Substitutions in a minibinder against a YbaB/EbfC family protein

The target is a YbaB/EbfC DNA-binding family protein from Catenulispora.

Target sequence: MTAADEVPPGHPRLAFDRAKLAELVADSERRMAVIADAQRRVSELSVSVRSRDRSLTVGLGAGGALTELTFHTGAYRDMAPAELSRLLLDTIAAARGVYAAEVADAMAPVREGAVLPFEDIMAGKFDISEFLRGSSS

Starting binder sequence: SSREEIALRVLRILIGANDPRAQVGADIFFLAAPAGDEEEARRAIERSSEYLSEEDAEEVRRLVEEYFSQ

Folding the sequences together gives this model.
């Protein structure tokens, strides 16, 4: 019981966690494949959003890069520069919102496989003692 | 504890990697290492290291050696 100087075999925490550990190990290749597929889907995402007056379309591609700006009518000819600028900025913001939602949807299977609260860990909001807490300290 | 701090540093590297496949080993390491399953913990790190930059892989290896040398 001594080589690792960790909690001995048979400790309540160890018994609680052993079935989950074995499950994670057995499932690791499937989880890697799920992640790789999600990454491919995100890399292929594109979205198109029409302006509120429907006179133009903004498209975003991989990484959220602006890839399309299409004017469907000549309405822009009758707009003051400030008015057109506002319409474009609002449409780009809307497109970015749609893109972010599509990324979240594509990545959902990755989050379903995770045991640890990755976002909390990266944000410094993770209490490791609380997470490891069993019925004893 | 110092082991707890080392483990968190390993987790942040794995979770923050550009290739999120590195994060698969994070869950396994975090359960295995505190439970004293050194073999499984190291195997998880080895598998995840393939998806880390060379710099991050070296740092994770150093941290894991420090974790188990205590």
């Amino acid at each position: 019981m001594t080589a690792a100087d960790e909690v001995p075999p048979g400790h309540p925490r160890l018994a609680f966690d052993r079935a989950k550990l074995a499950e994670l190990v057995a499932d690791s290749e499937r989880r890697m494949a799920v992640i790789a597929d999600a990454q491919r889907r995100v890399s292929e995402l594109s979205v198109s959003v029409r302006s509120r007056d429907r006179s133009l379309t903004v498209g975003l591609g991989a990484g959220g890069a602006l890839t399309e700006l299409t004017f469907h009518t000549g309405a822009y000819r009758d707009m003051a520069p400030a008015e057109l600028s506002r319409l474009l900025l609002d449409t780009i913001a809307a497109a970015r919102g749609v893109y972010a939602a599509e990324v979240a949807d594509a990545m959902a299977p990755v989050r379903e496989g995770a045991v640890l609260p990755f976002e909390d860990i990266m944000a410094g909001k993770f209490d490791i003692s609380e997470f490891l807490r069993g019925s004893s300290s | 504890s110092s082991r707890e701090e080392i483990a968190l540093r390993v987790l942040r590297i794995l979770i923050g990697a550009n290739d999120p496949r590195a994060q698969v080993g994070a869950d396994i390491f975090f359960l295995a290492a505190p439970a004293g399953d050194e073999e499984e913990a190291r195997r998880a790190i080895e598998r995840s290291s393939e998806y880390l930059s060379e710099e991050d892989a070296e740092e994770v290896r150093r941290l894991v050696e420090e974790y188990f040398s205590q």

Every structure and outcome described here is a prediction, and none comes from a binding measurement.

Round 1 makes R3H+L11M in the binder's first helix, and predicted affinity is about unchanged. Position 3 has no steady target contact with either side chain. L11 packs against target L116 and I121, whereas methionine only grazes L116 and F118, and binder A26 gains contact with target F118. Another hydrophobic residue seems tolerable at position 11, although the substitutions are not tested separately. The starting design is kept.

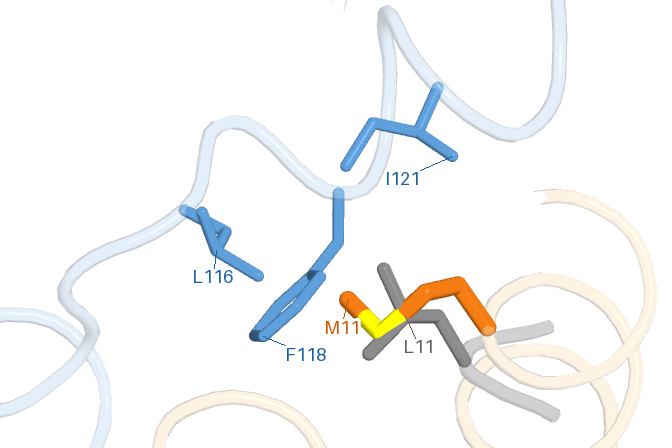
L11M beside target L116, F118 and I121, with the old side chain in gray, the new one in orange and target residues in blue. The close-ups each come from a single predicted structure, whose polar contacts are dashed; only those that persist from model to model count as bonds in the text.

Round 2 introduces D27S in the second helix, giving a poorer predicted binder than the starting design. Binder D27 forms a salt bridge with target R31 and hydrogen bonds to the backbone of the target loop at V115 and L116. The variant cannot be placed reliably on the target. Serine, shorter and uncharged, probably cannot hold both the arginine and the loop, and D27 stays.

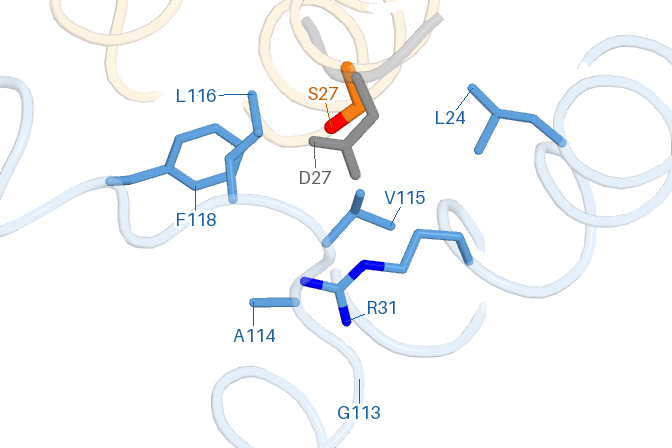
D27S with target R31, V115, L116 and F118.

With L11Q in round 3, predicted affinity decreases. The binder's leucine rests on target L116 and I121, and the glutamine variant has no dependable modelled position. A polar amide is presumably a poor partner for these hydrocarbon side chains, so leucine is retained.

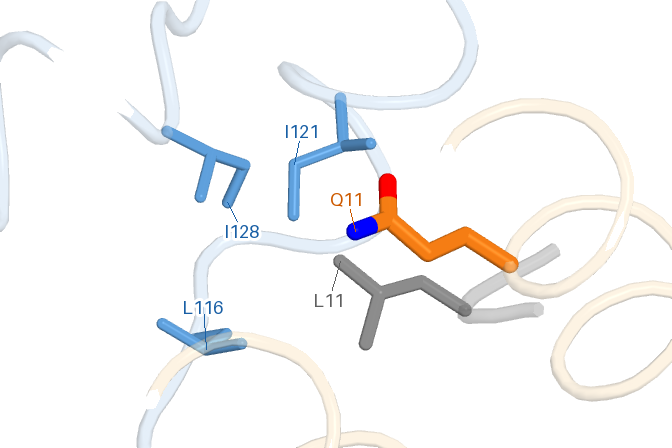
L11Q with target L116, I121 and I128.

Round 4 makes L31A in the second helix, and the variant is expected to be a stronger binder. The leucine touches target K20, L21 and L24, while alanine touches only L21. Binder D27 also loses its packing and backbone hydrogen bond with target L116. These losses do not explain the gain, though a smaller side chain may let the helices settle together more easily. L31A enters the best design so far.

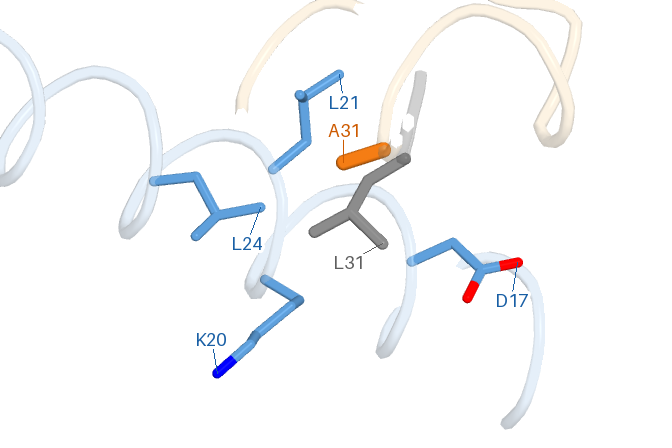
L31A with target D17, K20, L21 and L24.

D27F, in round 5, is a much poorer predicted binder. In the best design so far, the aspartate pairs with target R31 and packs against V115. With phenylalanine, the complex is too uncertain to interpret. The likely cause is a bulky, uncharged ring where a carboxylate balances the arginine, and the substitution is discarded.

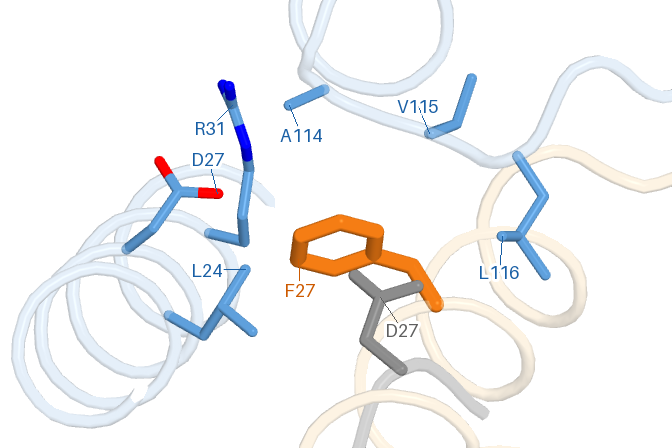
D27F with target L24, R31, V115 and L116.

In round 6, F30A increases predicted affinity. The ring, on the binder's second helix, contacts target L116, F126, I128, F131 and L132, of which alanine keeps L116 and F131. Binder A7 gains contact with target L132, while binder P20 picks up target V110 and both D19 and P20 lose target Q39. The site is hydrophobic, but the rigid ring may fit it awkwardly. F30A is carried forward.

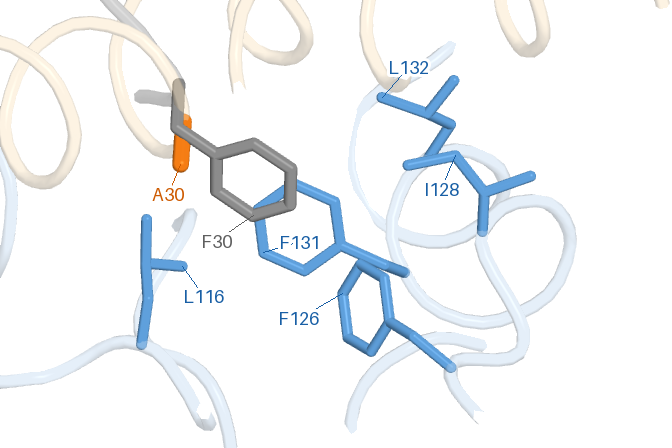
F30A with target L116, F126, I128, F131 and L132.

Round 7 tests D27I, which is expected to be a far weaker binder than the best design so far. Isoleucine packs against target L24, L116 and F131, but gives up the salt bridge to R31 and the backbone hydrogen bonds to V115 and L116. Binder L11 gains target I121, while binder E4 and A7 lose target L132. New hydrophobic contact apparently cannot replace the polar interactions, and D27 remains.

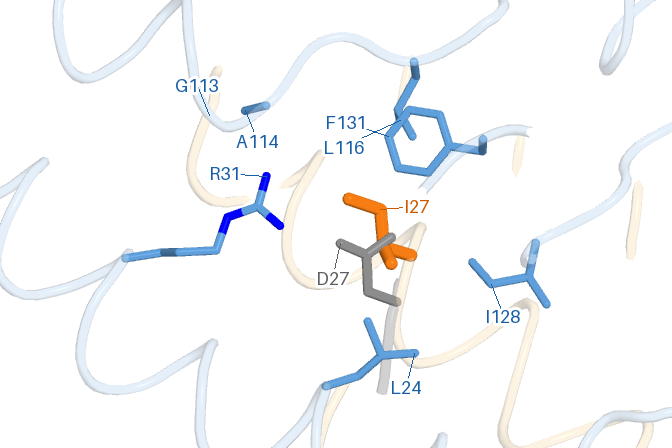
D27I with target L24, R31, L116 and F131.

Round 8 brings P34T, near the end of the second helix, and yields a better predicted binder. Proline lies against target L132 and S135. Threonine instead packs on target F16 and hydrogen bonds to the backbone of F131, and binder D19 and P20 regain target Q39. Threonine offers both a methyl group and a hydroxyl, and removing proline may also relax the helix. P34T joins the best design so far.

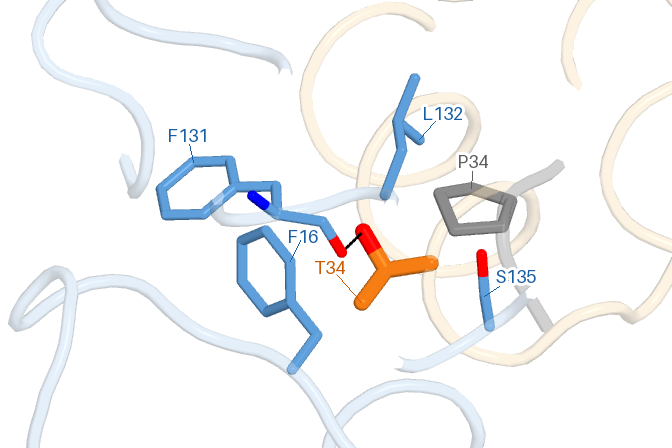
P34T with target F16, F131, L132 and S135.

Predicted affinity decreases sharply with I28T in round 9. Binder I28, in the middle of the second helix, packs against target L24 and V25, whereas threonine makes only glancing contact with these and L21. Both side chains are beta-branched, so the loss probably reflects threonine's smaller size and the hydroxyl it presents to a hydrophobic surface. Isoleucine is kept.

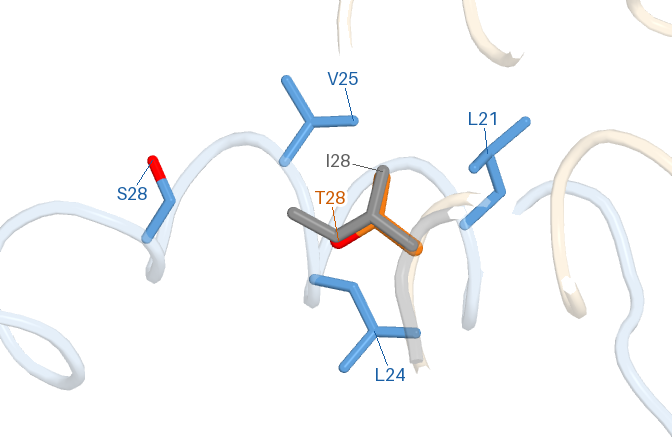
I28T with target L21, L24, V25 and S28.

Round 10 combines A30M+A35V, and the result is expected to be a stronger binder. Binder A30 touches only target L116 at this stage, while methionine also reaches F16, I128, F131 and L132. At the end of the same helix, valine preserves A35's packing and backbone hydrogen bond with target R18 and adds contact with D17. Flexible methionine may fill the site more comfortably than the original phenylalanine, but the gain cannot be assigned to either substitution alone. Both are carried forward.

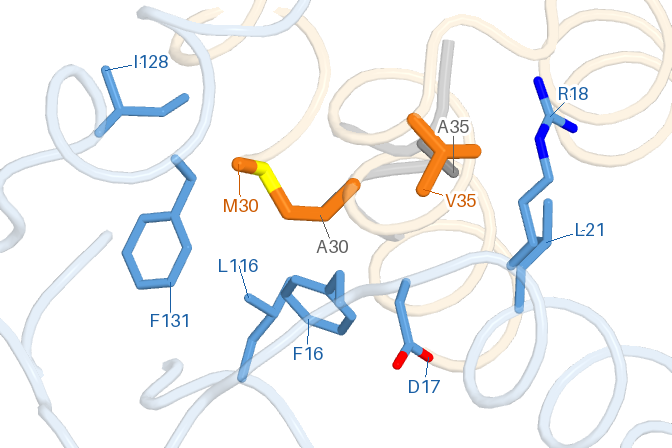
A30M+A35V with target F16, D17, R18, L116, I128 and F131.

V24I, in round 11, gives a poorer predicted binder. Binder V24, on the second helix, sits against target S28, R31 and M32. Isoleucine keeps these and adds I35, but binder D27 loses contact with target F118. The extra carbon may crowd a site that valine already fills, and V24 stays.

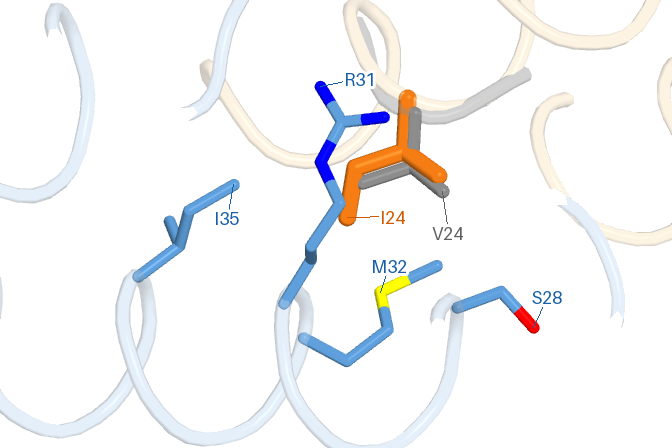
V24I with target S28, R31, M32 and I35.

Round 12 applies D27F to the present best design so far, and predicted affinity decreases greatly. The ring packs against target L24, V115 and L116, but the salt bridge to R31 and the hydrogen bonds to the loop disappear. Binder D19 and P20 also lose target Q39, and binder M30 loses target F16. As with serine and isoleucine, the missing carboxylate is the likely cause, and the variant is set aside.

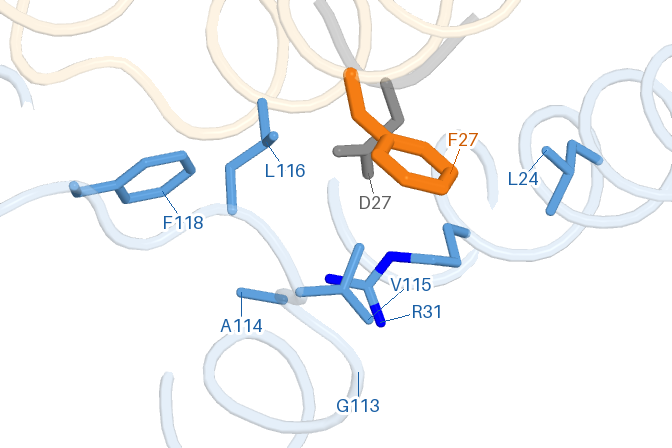
D27F with target L24, R31, V115, L116 and F118.

In round 13, D19L is expected to be a weaker binder. D19, in the loop between the binder's first two helices, hydrogen bonds to target Q39, while leucine finds no lasting partner. Binder P20, R21 and D27 also lose contact with target Q39, I35 and F118, respectively. The aspartate may help seat the start of the second helix, and it is retained.

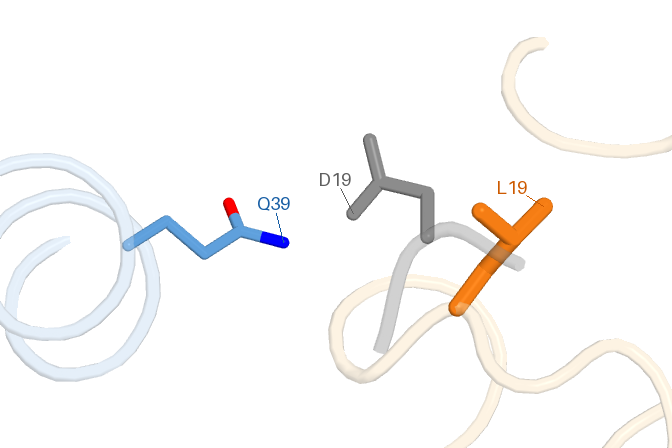
D19L with target Q39.

Round 14 makes L11K, a far poorer predicted binder. Leucine packs against target I121, whereas lysine only brushes V115, L116 and F118. The binder shifts on the target, and its E4 and L8 lose target I128. Together with the glutamine result, this suggests that the hydrophobic patch accepts polar groups poorly and a positive charge especially poorly. L11 stays.

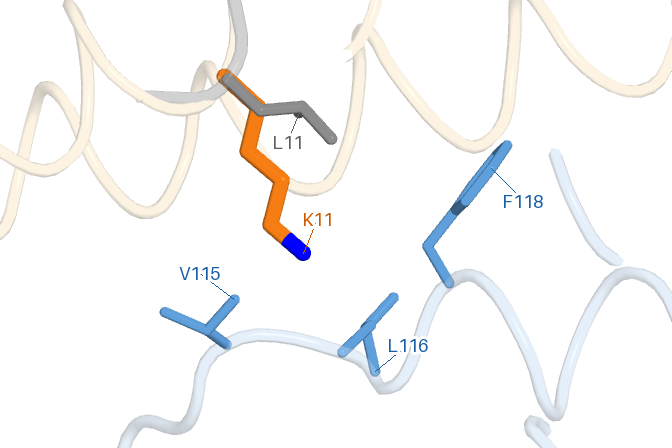
L11K with target V115, L116 and F118, the old binder laid onto the new pose.

With A26G in round 15, predicted affinity decreases. Binder A26, on the second helix, lightly touches target L116 and F118, and glycine grazes only L116. Neighboring D27 loses its hydrogen bonds to the backbone of target V115 and L116, and binder L8 loses target I128. Glycine may loosen the helix that positions the aspartate, and the substitution is dropped.

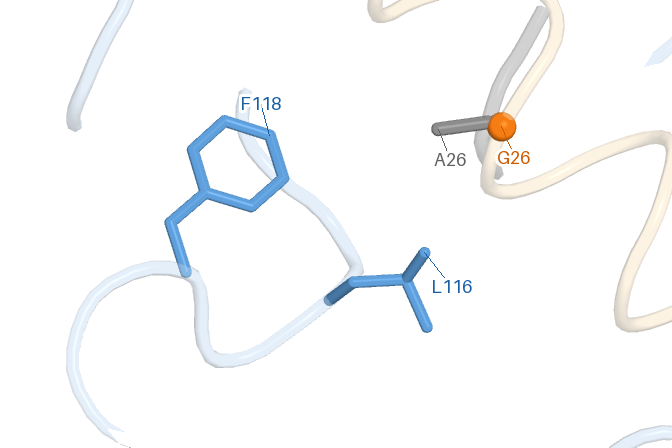
A26G with target L116 and F118.

Round 16 tests A26D, which is expected to be a weaker binder. Where alanine makes only light contact, aspartate packs on target L116 and F118 and forms a salt bridge with R31. Binder T34 and R47 gain hydrogen bonds to target F131 and S28, but binder D27 loses its hydrogen bonds to the target loop, as it does with glycine. Adjacent carboxylates may interfere with each other, so that the new salt bridge costs more than it returns. Alanine is kept.

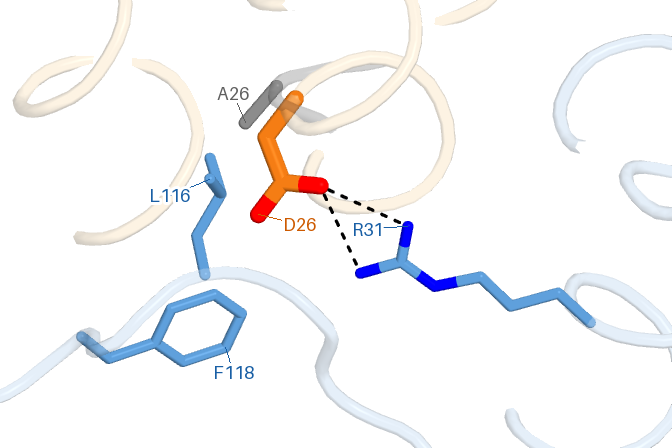
A26D with target R31, L116 and F118.

A32D, in round 17, produces a much poorer predicted binder. Binder A32, on the second helix, packs against target L21, and no trustworthy arrangement emerges for the variant. Pressing a charged group against that leucine is probably costly, and A32 is retained.

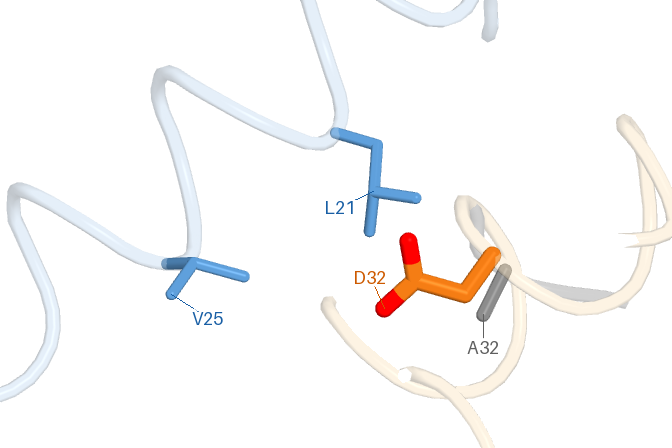
A32D with target L21 and V25, the variant laid onto the earlier design's pose.

The best design overall comes from round 10 and carries F30M+L31A+P34T+A35V relative to the start. It is expected to be a much stronger binder than the starting design, and its interface is modelled with confidence.

Final binder sequence: SSREEIALRVLRILIGANDPRAQVGADIFMAAATVGDEEEARRAIERSSEYLSEEDAEEVRRLVEEYFSQ

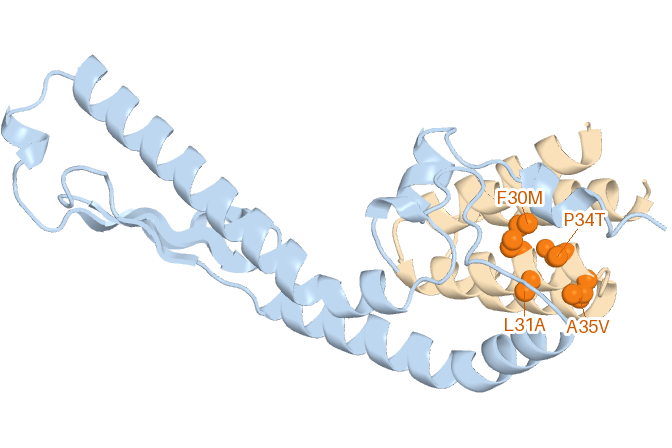
The final complex, with the target in pale blue, the binder in pale orange and the side chains that differ from the start as orange spheres.

Against this target, the predictions favor a largely hydrophobic interface around binder D27, whose carboxylate links target R31 to the backbone of V115 and L116. Serine, isoleucine and phenylalanine all lower predicted affinity there. Alanine at binder position 26 appears to preserve this arrangement, which glycine and a second aspartate disturb. At the edge of the interface, binder D19 is preferred over leucine as a partner for target Q39.

The favored hydrophobic residues on the binder are leucine at 11 against target I121, valine at 24 against S28, R31 and M32, isoleucine at 28 against L24 and V25, and alanine at 31 and 32 against L21. Threonine at binder position 34 suits target F16. Methionine at 30, among target L116, I128, F131 and L132, and valine at 35, beside target D17 and R18, are supported as a pair. The predictions disfavor polar or charged replacements at binder positions 11, 28 and 32, as well as larger side chains such as I24 and L31 and the ring of F30, which touch more of the target yet give lower predicted affinity.